Scientist: The target is an EthD domain-containing protein from Chloroflexota: MHKLVILVEPLDDEQAFDDIWPHFLHLSERMPGLQREATCRVEDVLYGRYQLAFIHELYFESAAAIQAAMISPDGQAAGELLQKMTAGRMTLLIADHKEDELENIRKYHQPANSDDRTRRA

The starting minibinder is: MERYLAMTPEERAEYARYLRRQYRKNRRILLRLLAAGDNERAFRTFIIQLHYLSALDQVEAAQ

Folding the sequences together gives this model.
């Protein structure tokens, strides 16, 4: 499984971004091959050189599926809107996403407490 | 991103005209690649299109 990840830097006008965001979702959710989406608002950057305010993830079966989605009419419109609403203060990346179910992880680990410390997930 | 901050208004206008020409050229290439079914090159060309749009928005917002 692969994902398109949108990383958005802190913007000067967050309200304008929030006002347009539903329109972006309308376009991006119509992209062919989209399987799942996830949105994260960054509450605190604990350490690092970069400040991020917003993370959005779009899941596809492959990197080729991401490319096809992005060049589709809806994908092109979504990408152009995203560029405009962030003024280019964003990063787009493609990642190979690996994910294990918690039950599978627990086969190899003794459950200790509720704050499971897995980095593999 | 900071390139346009050092420009005069005349230099920014000239750079914006250059970027619009590049955007139009790139878009013609993108449409041709889409029609040919060359998805890999079309994808890369679309990413370049976003860079030109970003640069245009930055230059025009600095006025």
């Amino acid at each position: 499984m692969h994902k398109l990840v949108i990383l958005v830097e802190p913007l000067d006008d967050e309200q304008a971004f929030d006002d347009i965001w539903p329109h972006f979702l309308h376009l991006s959710e119509r992209m062919p091959g989209l399987q799942r989406e996830a949105t994260c608002r960054v509450e605190d950057v604990l350490y690092g050189r970069y400040q991020l305010a917003f993370i959005h993830e779009l899941y596809f079966e492959s990197a080729a599926a991401i490319q096809a989605a992005m060049i589709s009419p809806d994908g092109q419109a979504a990408g152009e809107l995203l560029q405009k609403m962030t003024a280019g203060r964003m990063t787009l990346l493609i990642a190979d996403h690996k994910e294990d179910e918690l039950e599978n992880i627990r086969k190899y680990h003794q459950p200790a407490n509720s704050d499971d410390r897995t980095r593999r997930a | 991103m900071e390139r346009y901050l050092a420009m005069t208004p005349e230099e920014r206008a000239e750079y914006a005209r250059y970027l619009r020409r590049q955007y139009r050229k790139n878009r013609r290439i993108l449409l041709r690649l889409l029609a040919a079914g060359d998805n890999e090159r079309a994808f890369r060309t679309f990413i370049i299109q976003l860079h030109y749009l970003s640069a245009l928005d930055q230059v025009e917002a600095a006025q």

Colleague: All structures here are computed, so every effect on binding is a prediction, not a measurement.

Scientist: What does R27F/N39T/F46H do to the binder?

Colleague: It is predicted to diminish binding sharply. Originally, binder Asn39 rests on target Ile71 and Phe46 on target Gln76, while Arg27 grazes the surface. The candidate has no reliable placement, and no single mutation can be blamed.

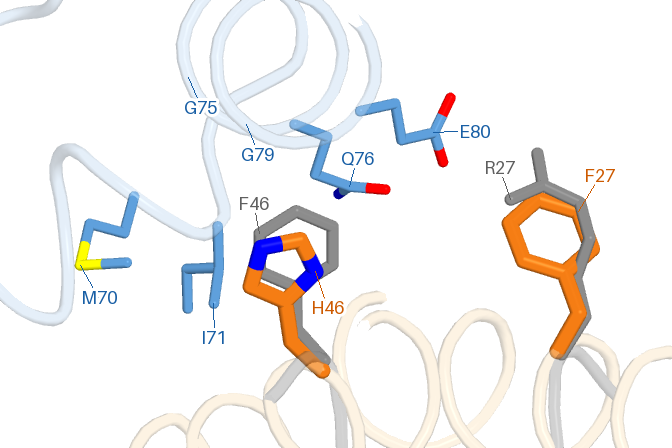
F46H/R27F overlaid on the earlier pose near target Gln76 and Glu80, with old side chains gray, new ones orange and target residues blue. The close-ups each come from a single predicted structure, whose polar contacts are dashed; the text goes by what most predictions agree on, which may be fewer bonds.

Scientist: What about L30Q/E40F/L53Q?

Colleague: Predicted binding is greatly diminished. Binder Gln30 gains a hydrogen bond to target Gln76, Phe40 meets target Gln67, and Gln53 adds target Gln83 to leucine's Glu80 contact. However, binder Gln49 loses its hydrogen bond to Glu80. Losing that and two hydrophobic leucines may outweigh the gains.

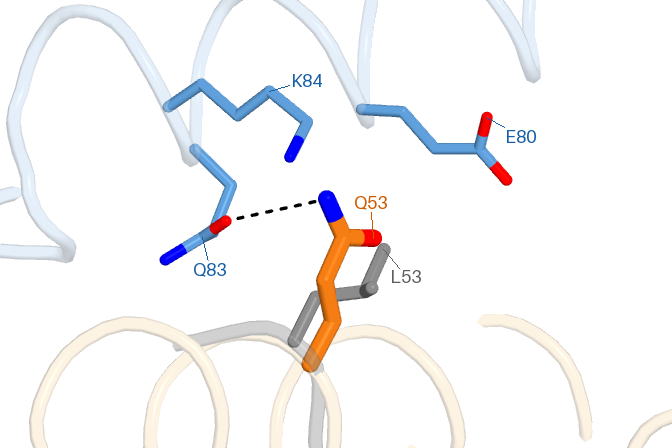
L53Q beside target Glu80, Gln83 and Lys84.

Scientist: And M1A/E40K/D57E?

Colleague: This is also predicted to diminish binding severely. Of the original binder residues, Met1 has no lasting contact, Glu40 brushes target Gln67, and Asp57 hydrogen-bonds to target Gln83. With no dependable pose afterward, the cause is unclear.

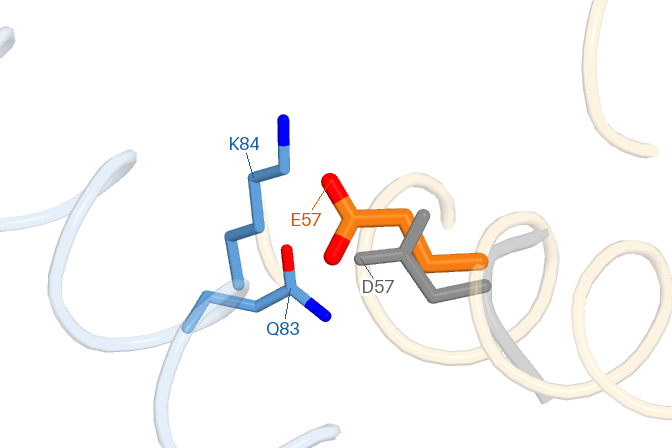
D57E overlaid on the earlier pose near target Gln83 and Lys84.

Scientist: How does E10R/E14R/D57N fare?

Colleague: It is predicted to diminish binding greatly. The binder sits differently, with position 57 trading its hydrogen bond to target Gln83 for glancing contact with Ala64 and Gln67. Binder positions 10 and 14 stay off the interface, though their charge reversals could act indirectly.

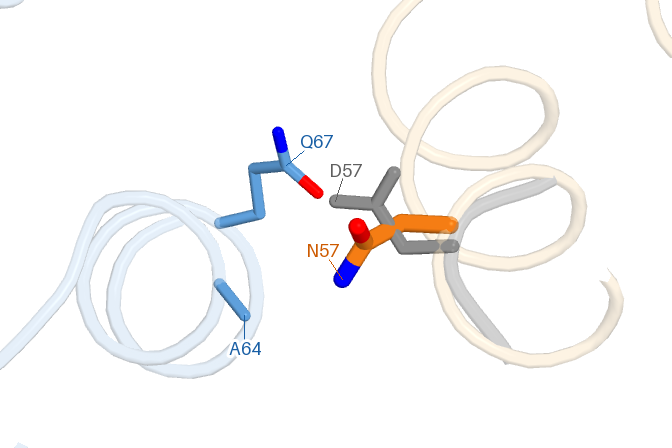
D57N near target Ala64 and Gln67, with the old binder overlaid on the new pose.

Scientist: What happens with E40H/F43L?

Colleague: Predicted binding is essentially unchanged, so the start remains the running best. Binder His40 skims target Gln67 as glutamate does. Binder Leu43 keeps target Gln67 and Met70 and swaps Ile94 for Ile71, suggesting that another hydrophobic side chain can serve here.

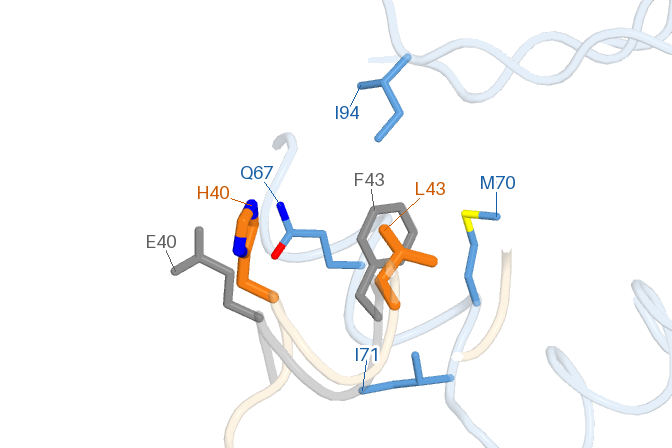
F43L/E40H beside target Gln67, Met70, Ile71 and Ile94.

Scientist: And with F46N/L50I?

Colleague: The pair is predicted to diminish binding steeply. Binder position 46 exchanges packing against target Gln76 for a hydrogen bond to the Met70 backbone. Binder Ile50 gives up leucine's contact with target Glu80 and only grazes Gln83, Met90 and Leu92. One polar bond probably cannot replace that packing.

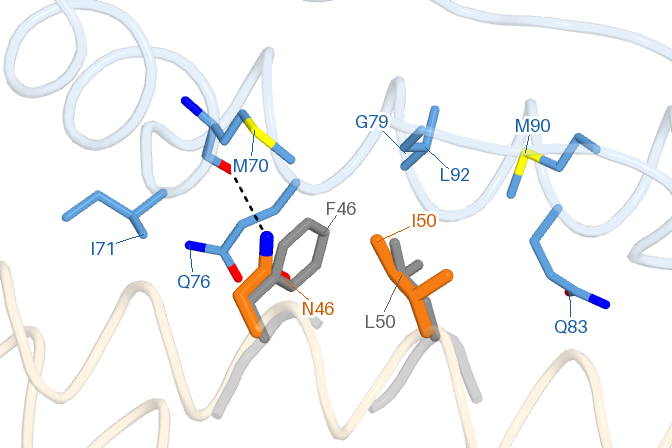
F46N/L50I near target Met70, Gln76, Gln83 and Leu92.

Scientist: What does N39E/L50K do?

Colleague: Predicted binding is much diminished, and no trustworthy pose emerges. Charges replace binder residues that lie against target Ile71 and Glu80. Lysine could in principle pair with glutamate, but partly burying either new charge may be costly.

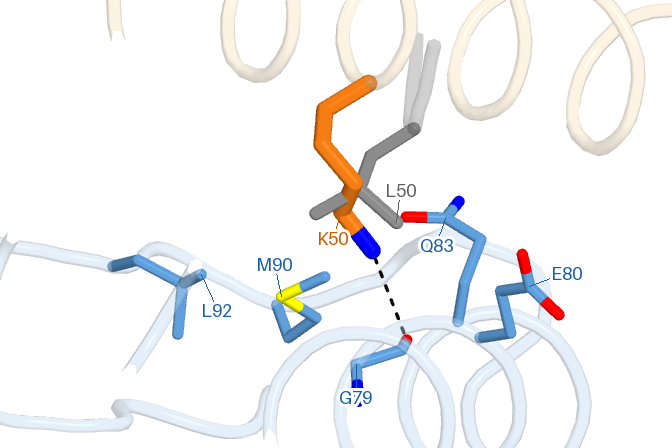
L50K near target Gly79, Glu80 and Gln83.

Scientist: How about R27A/N39M/F46I?

Colleague: It is predicted to diminish binding drastically. The model cannot settle where this candidate sits. Removing the binder's Phe46 ring from target Gln76 may contribute, but the mutations also alter contacts with target Ile71 and Glu80.

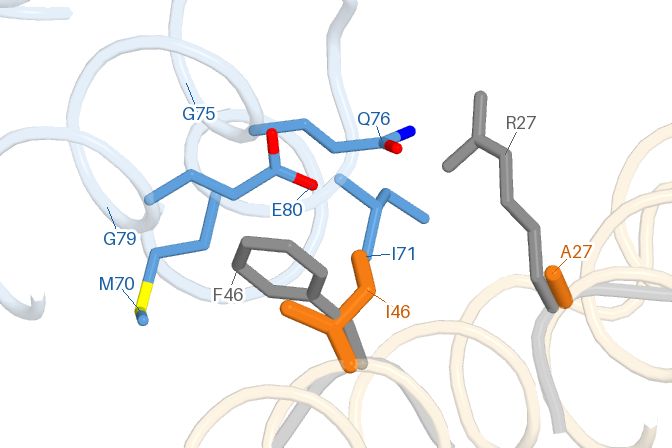
F46I/R27A overlaid on the earlier pose near target Ile71, Gln76 and Glu80.

Scientist: And E40D alone?

Colleague: Predicted binding stays about level, and the mutation is not kept. Both acids at binder position 40 only skim target Gln67, so shortening the side chain probably matters little.

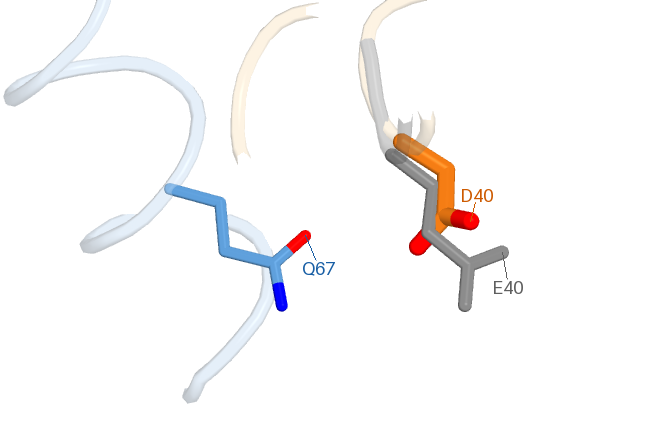
E40D beside target Gln67.

Scientist: What comes of M1Q/R27K?

Colleague: This candidate is predicted to boost binding and becomes the running best. Binder Arg27 lightly touches target Gln76 and Glu80, whereas neither Lys27 nor Gln1 holds a steady contact. The contacts do not explain the gain.

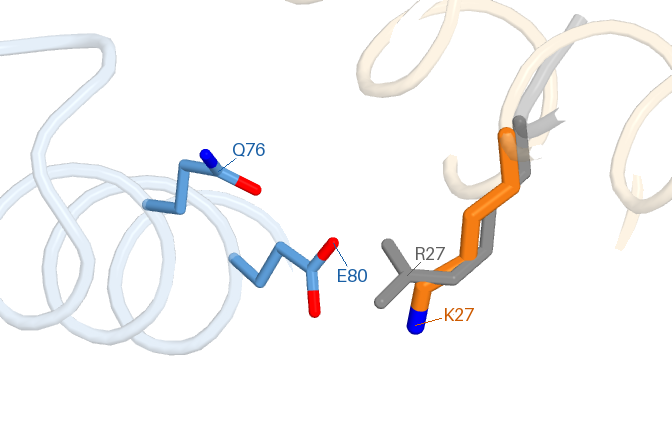
R27K near target Gln76 and Glu80.

Scientist: What if N39Y is added?

Colleague: That is predicted to diminish binding, so it is set aside. Binder Tyr39 rests on target Ile71 as asparagine does. Elsewhere, binder Ala42 and Phe46 lose target Ile71 and Glu80, respectively, while binder Tyr23 and Asp57 gain contacts. The exchange may be unfavorable overall.

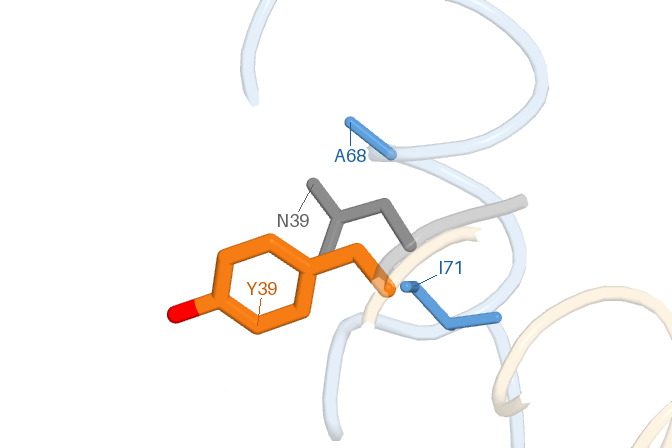
N39Y beside target Ala68 and Ile71.

Scientist: And F46Y?

Colleague: Predicted binding diminishes. In the running best, binder Phe46 lies against target Gln76 and Glu80. Tyrosine contacts target Met70, Ile71 and Gln76 and hydrogen-bonds to the Gln76 backbone, while binder Ala42 loses Ile71. The new bond may not repay stripping water from the hydroxyl.

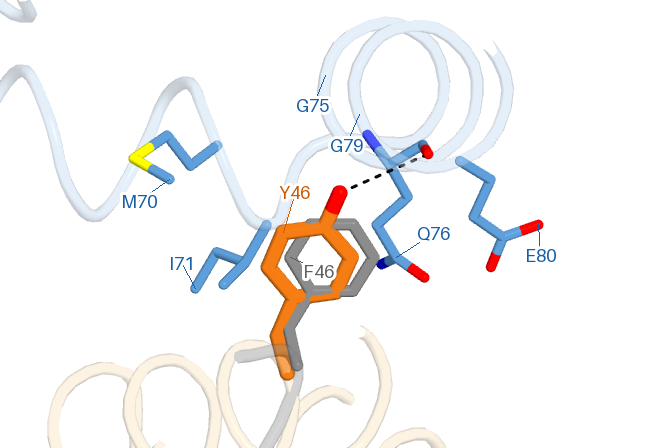
F46Y among target Met70, Ile71, Gln76 and Glu80.

Scientist: Where does L30H/L53H lead?

Colleague: It is predicted to diminish binding sharply. The pose changes: binder position 30 loses its faint touch on target Gln76, and position 53 leaves target Glu80 and Gln83, merely brushing Gln67. Leucine may suit the carbon stretches of those polar side chains better.

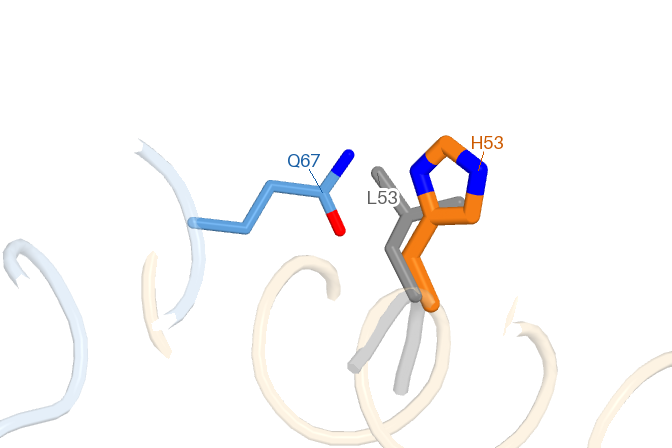
L53H near target Gln67, with the old binder overlaid on the new pose.

Scientist: What about D57Y?

Colleague: This mutation is predicted to boost binding and joins M1Q/R27K in the running best. Aspartate's hydrogen bond to target Gln83 gives way to packing across Gln83, Lys84 and Ala87, whose carbon atoms plausibly suit a broad ring. Binder Lys27 also gains a salt bridge to target Glu80, although binder Ala42 and Phe46 lose some packing.

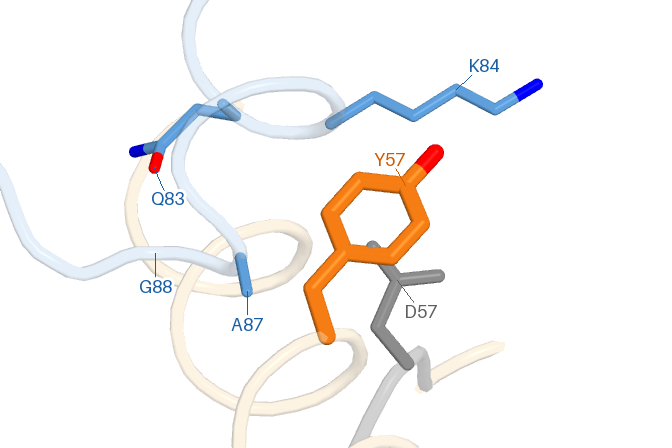
D57Y beside target Gln83, Lys84 and Ala87.

Scientist: How does Y23R/F43I/L53K compare?

Colleague: Predicted binding is heavily diminished, with no credible placement. Beforehand, binder Tyr23 hydrogen-bonds to target Glu80, Leu53 lies on target Glu80 and Gln83, and Phe43 covers target Gln67, Met70 and Ile71. Extra positive charge near Glu80 apparently cannot offset disturbing these contacts.

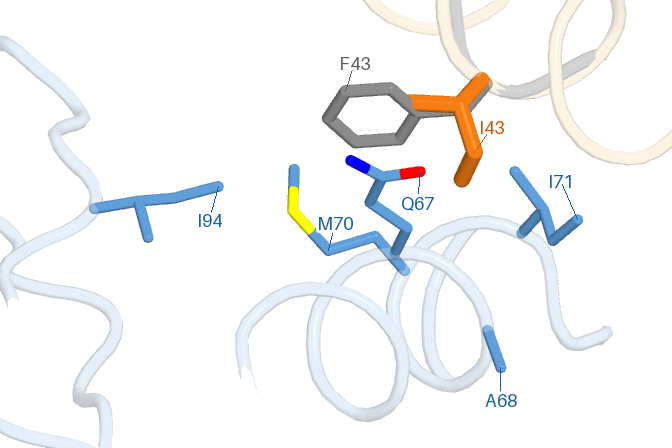
F43I overlaid on the earlier pose near target Gln67, Met70 and Ile71.

Scientist: And F46W/L53S?

Colleague: Together they are predicted to diminish binding. Binder Trp46 adds target Ile71 and Glu80 and a hydrogen bond to the Met70 backbone. Binder Ser53 hydrogen-bonds to target Gln83 but forfeits leucine's packing. Binder Gln49 also loses its bond to target Glu80, and Leu50 leaves target Gly79. Either mutation could be responsible.

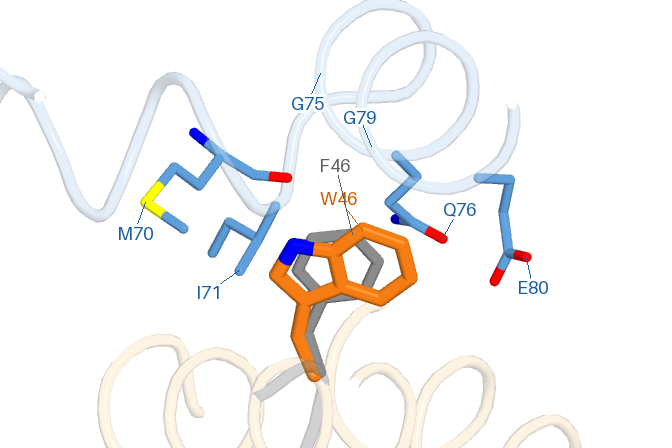
F46W among target Met70, Ile71, Gln76 and Glu80.

Scientist: What is the effect of L34F/A42V?

Colleague: It is predicted to diminish binding greatly. Binder Leu34 sits against target Ile71, which binder Ala42 just reaches. Enlarging both may crowd that spot, though the candidate's pose is too uncertain to tell.

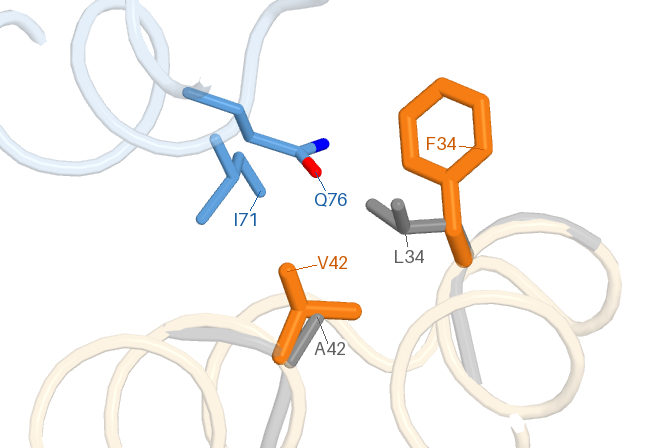
L34F/A42V overlaid on the earlier pose near target Ile71 and Gln76.

Scientist: And L34I/N39Y/Q49E?

Colleague: The combination is predicted to boost binding, and all three are kept. Binder Ile34 and Tyr39 preserve contact with target Ile71, which binder Phe46 now joins, and binder Lys27 gains a hydrogen bond to target Gln76. These gains may offset binder Glu49 replacing a hydrogen bond to target Glu80 with a nearby like charge. No mutation earns individual credit, and N39Y alone is unfavorable in the earlier background.

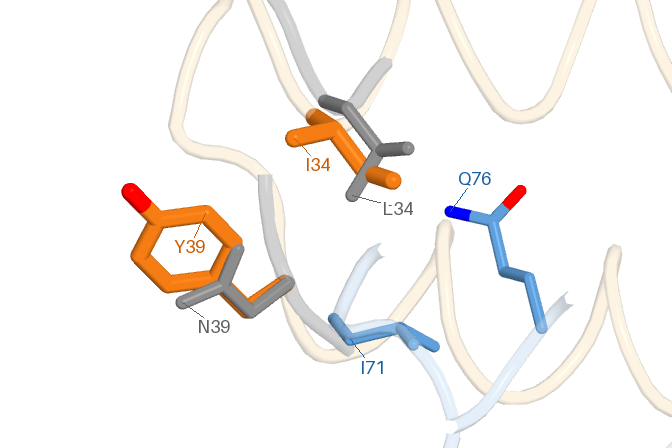
L34I/N39Y beside target Ile71 and Gln76.

Scientist: Which design is best overall?

Colleague: The one carrying M1Q/R27K/L34I/N39Y/Q49E/D57Y, which together are predicted to boost binding greatly over the start, with a confidently modelled interface: QERYLAMTPEERAEYARYLRRQYRKNKRILLRLIAAGDYERAFRTFIIELHYLSALYQVEAAQ

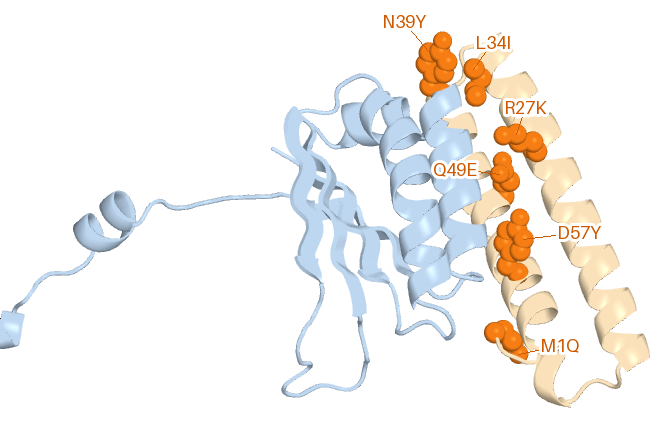
The final complex, with the target pale blue, the binder pale orange and side chains that differ from the start as orange spheres.

Scientist: What does this target want from a binder?

Colleague: The predictions favor hydrophobic packing from the binder's second helix: phenylalanine or leucine at 43 against target Gln67, Met70 and Ile71, Phe46 against target Met70, Ile71 and Gln76, leucines at 50 and 53 around target Glu80, and Tyr57 over target Gln83, Lys84 and Ala87. Around these, binder Ile34 and Tyr39 cover target Ile71, Leu30 meets target Gln76, Lys27 pairs with target Glu80, and binder Ser54 and Gln58 hydrogen-bond to the target's Gly88 backbone.

They disfavor replacing binder Phe46, even with tyrosine. Judging only from combined mutations, they also disfavor polar replacements for binder leucines 30, 50 and 53, and enlarging 34 and 42 together. An extra hydrogen bond does not by itself signal stronger predicted binding.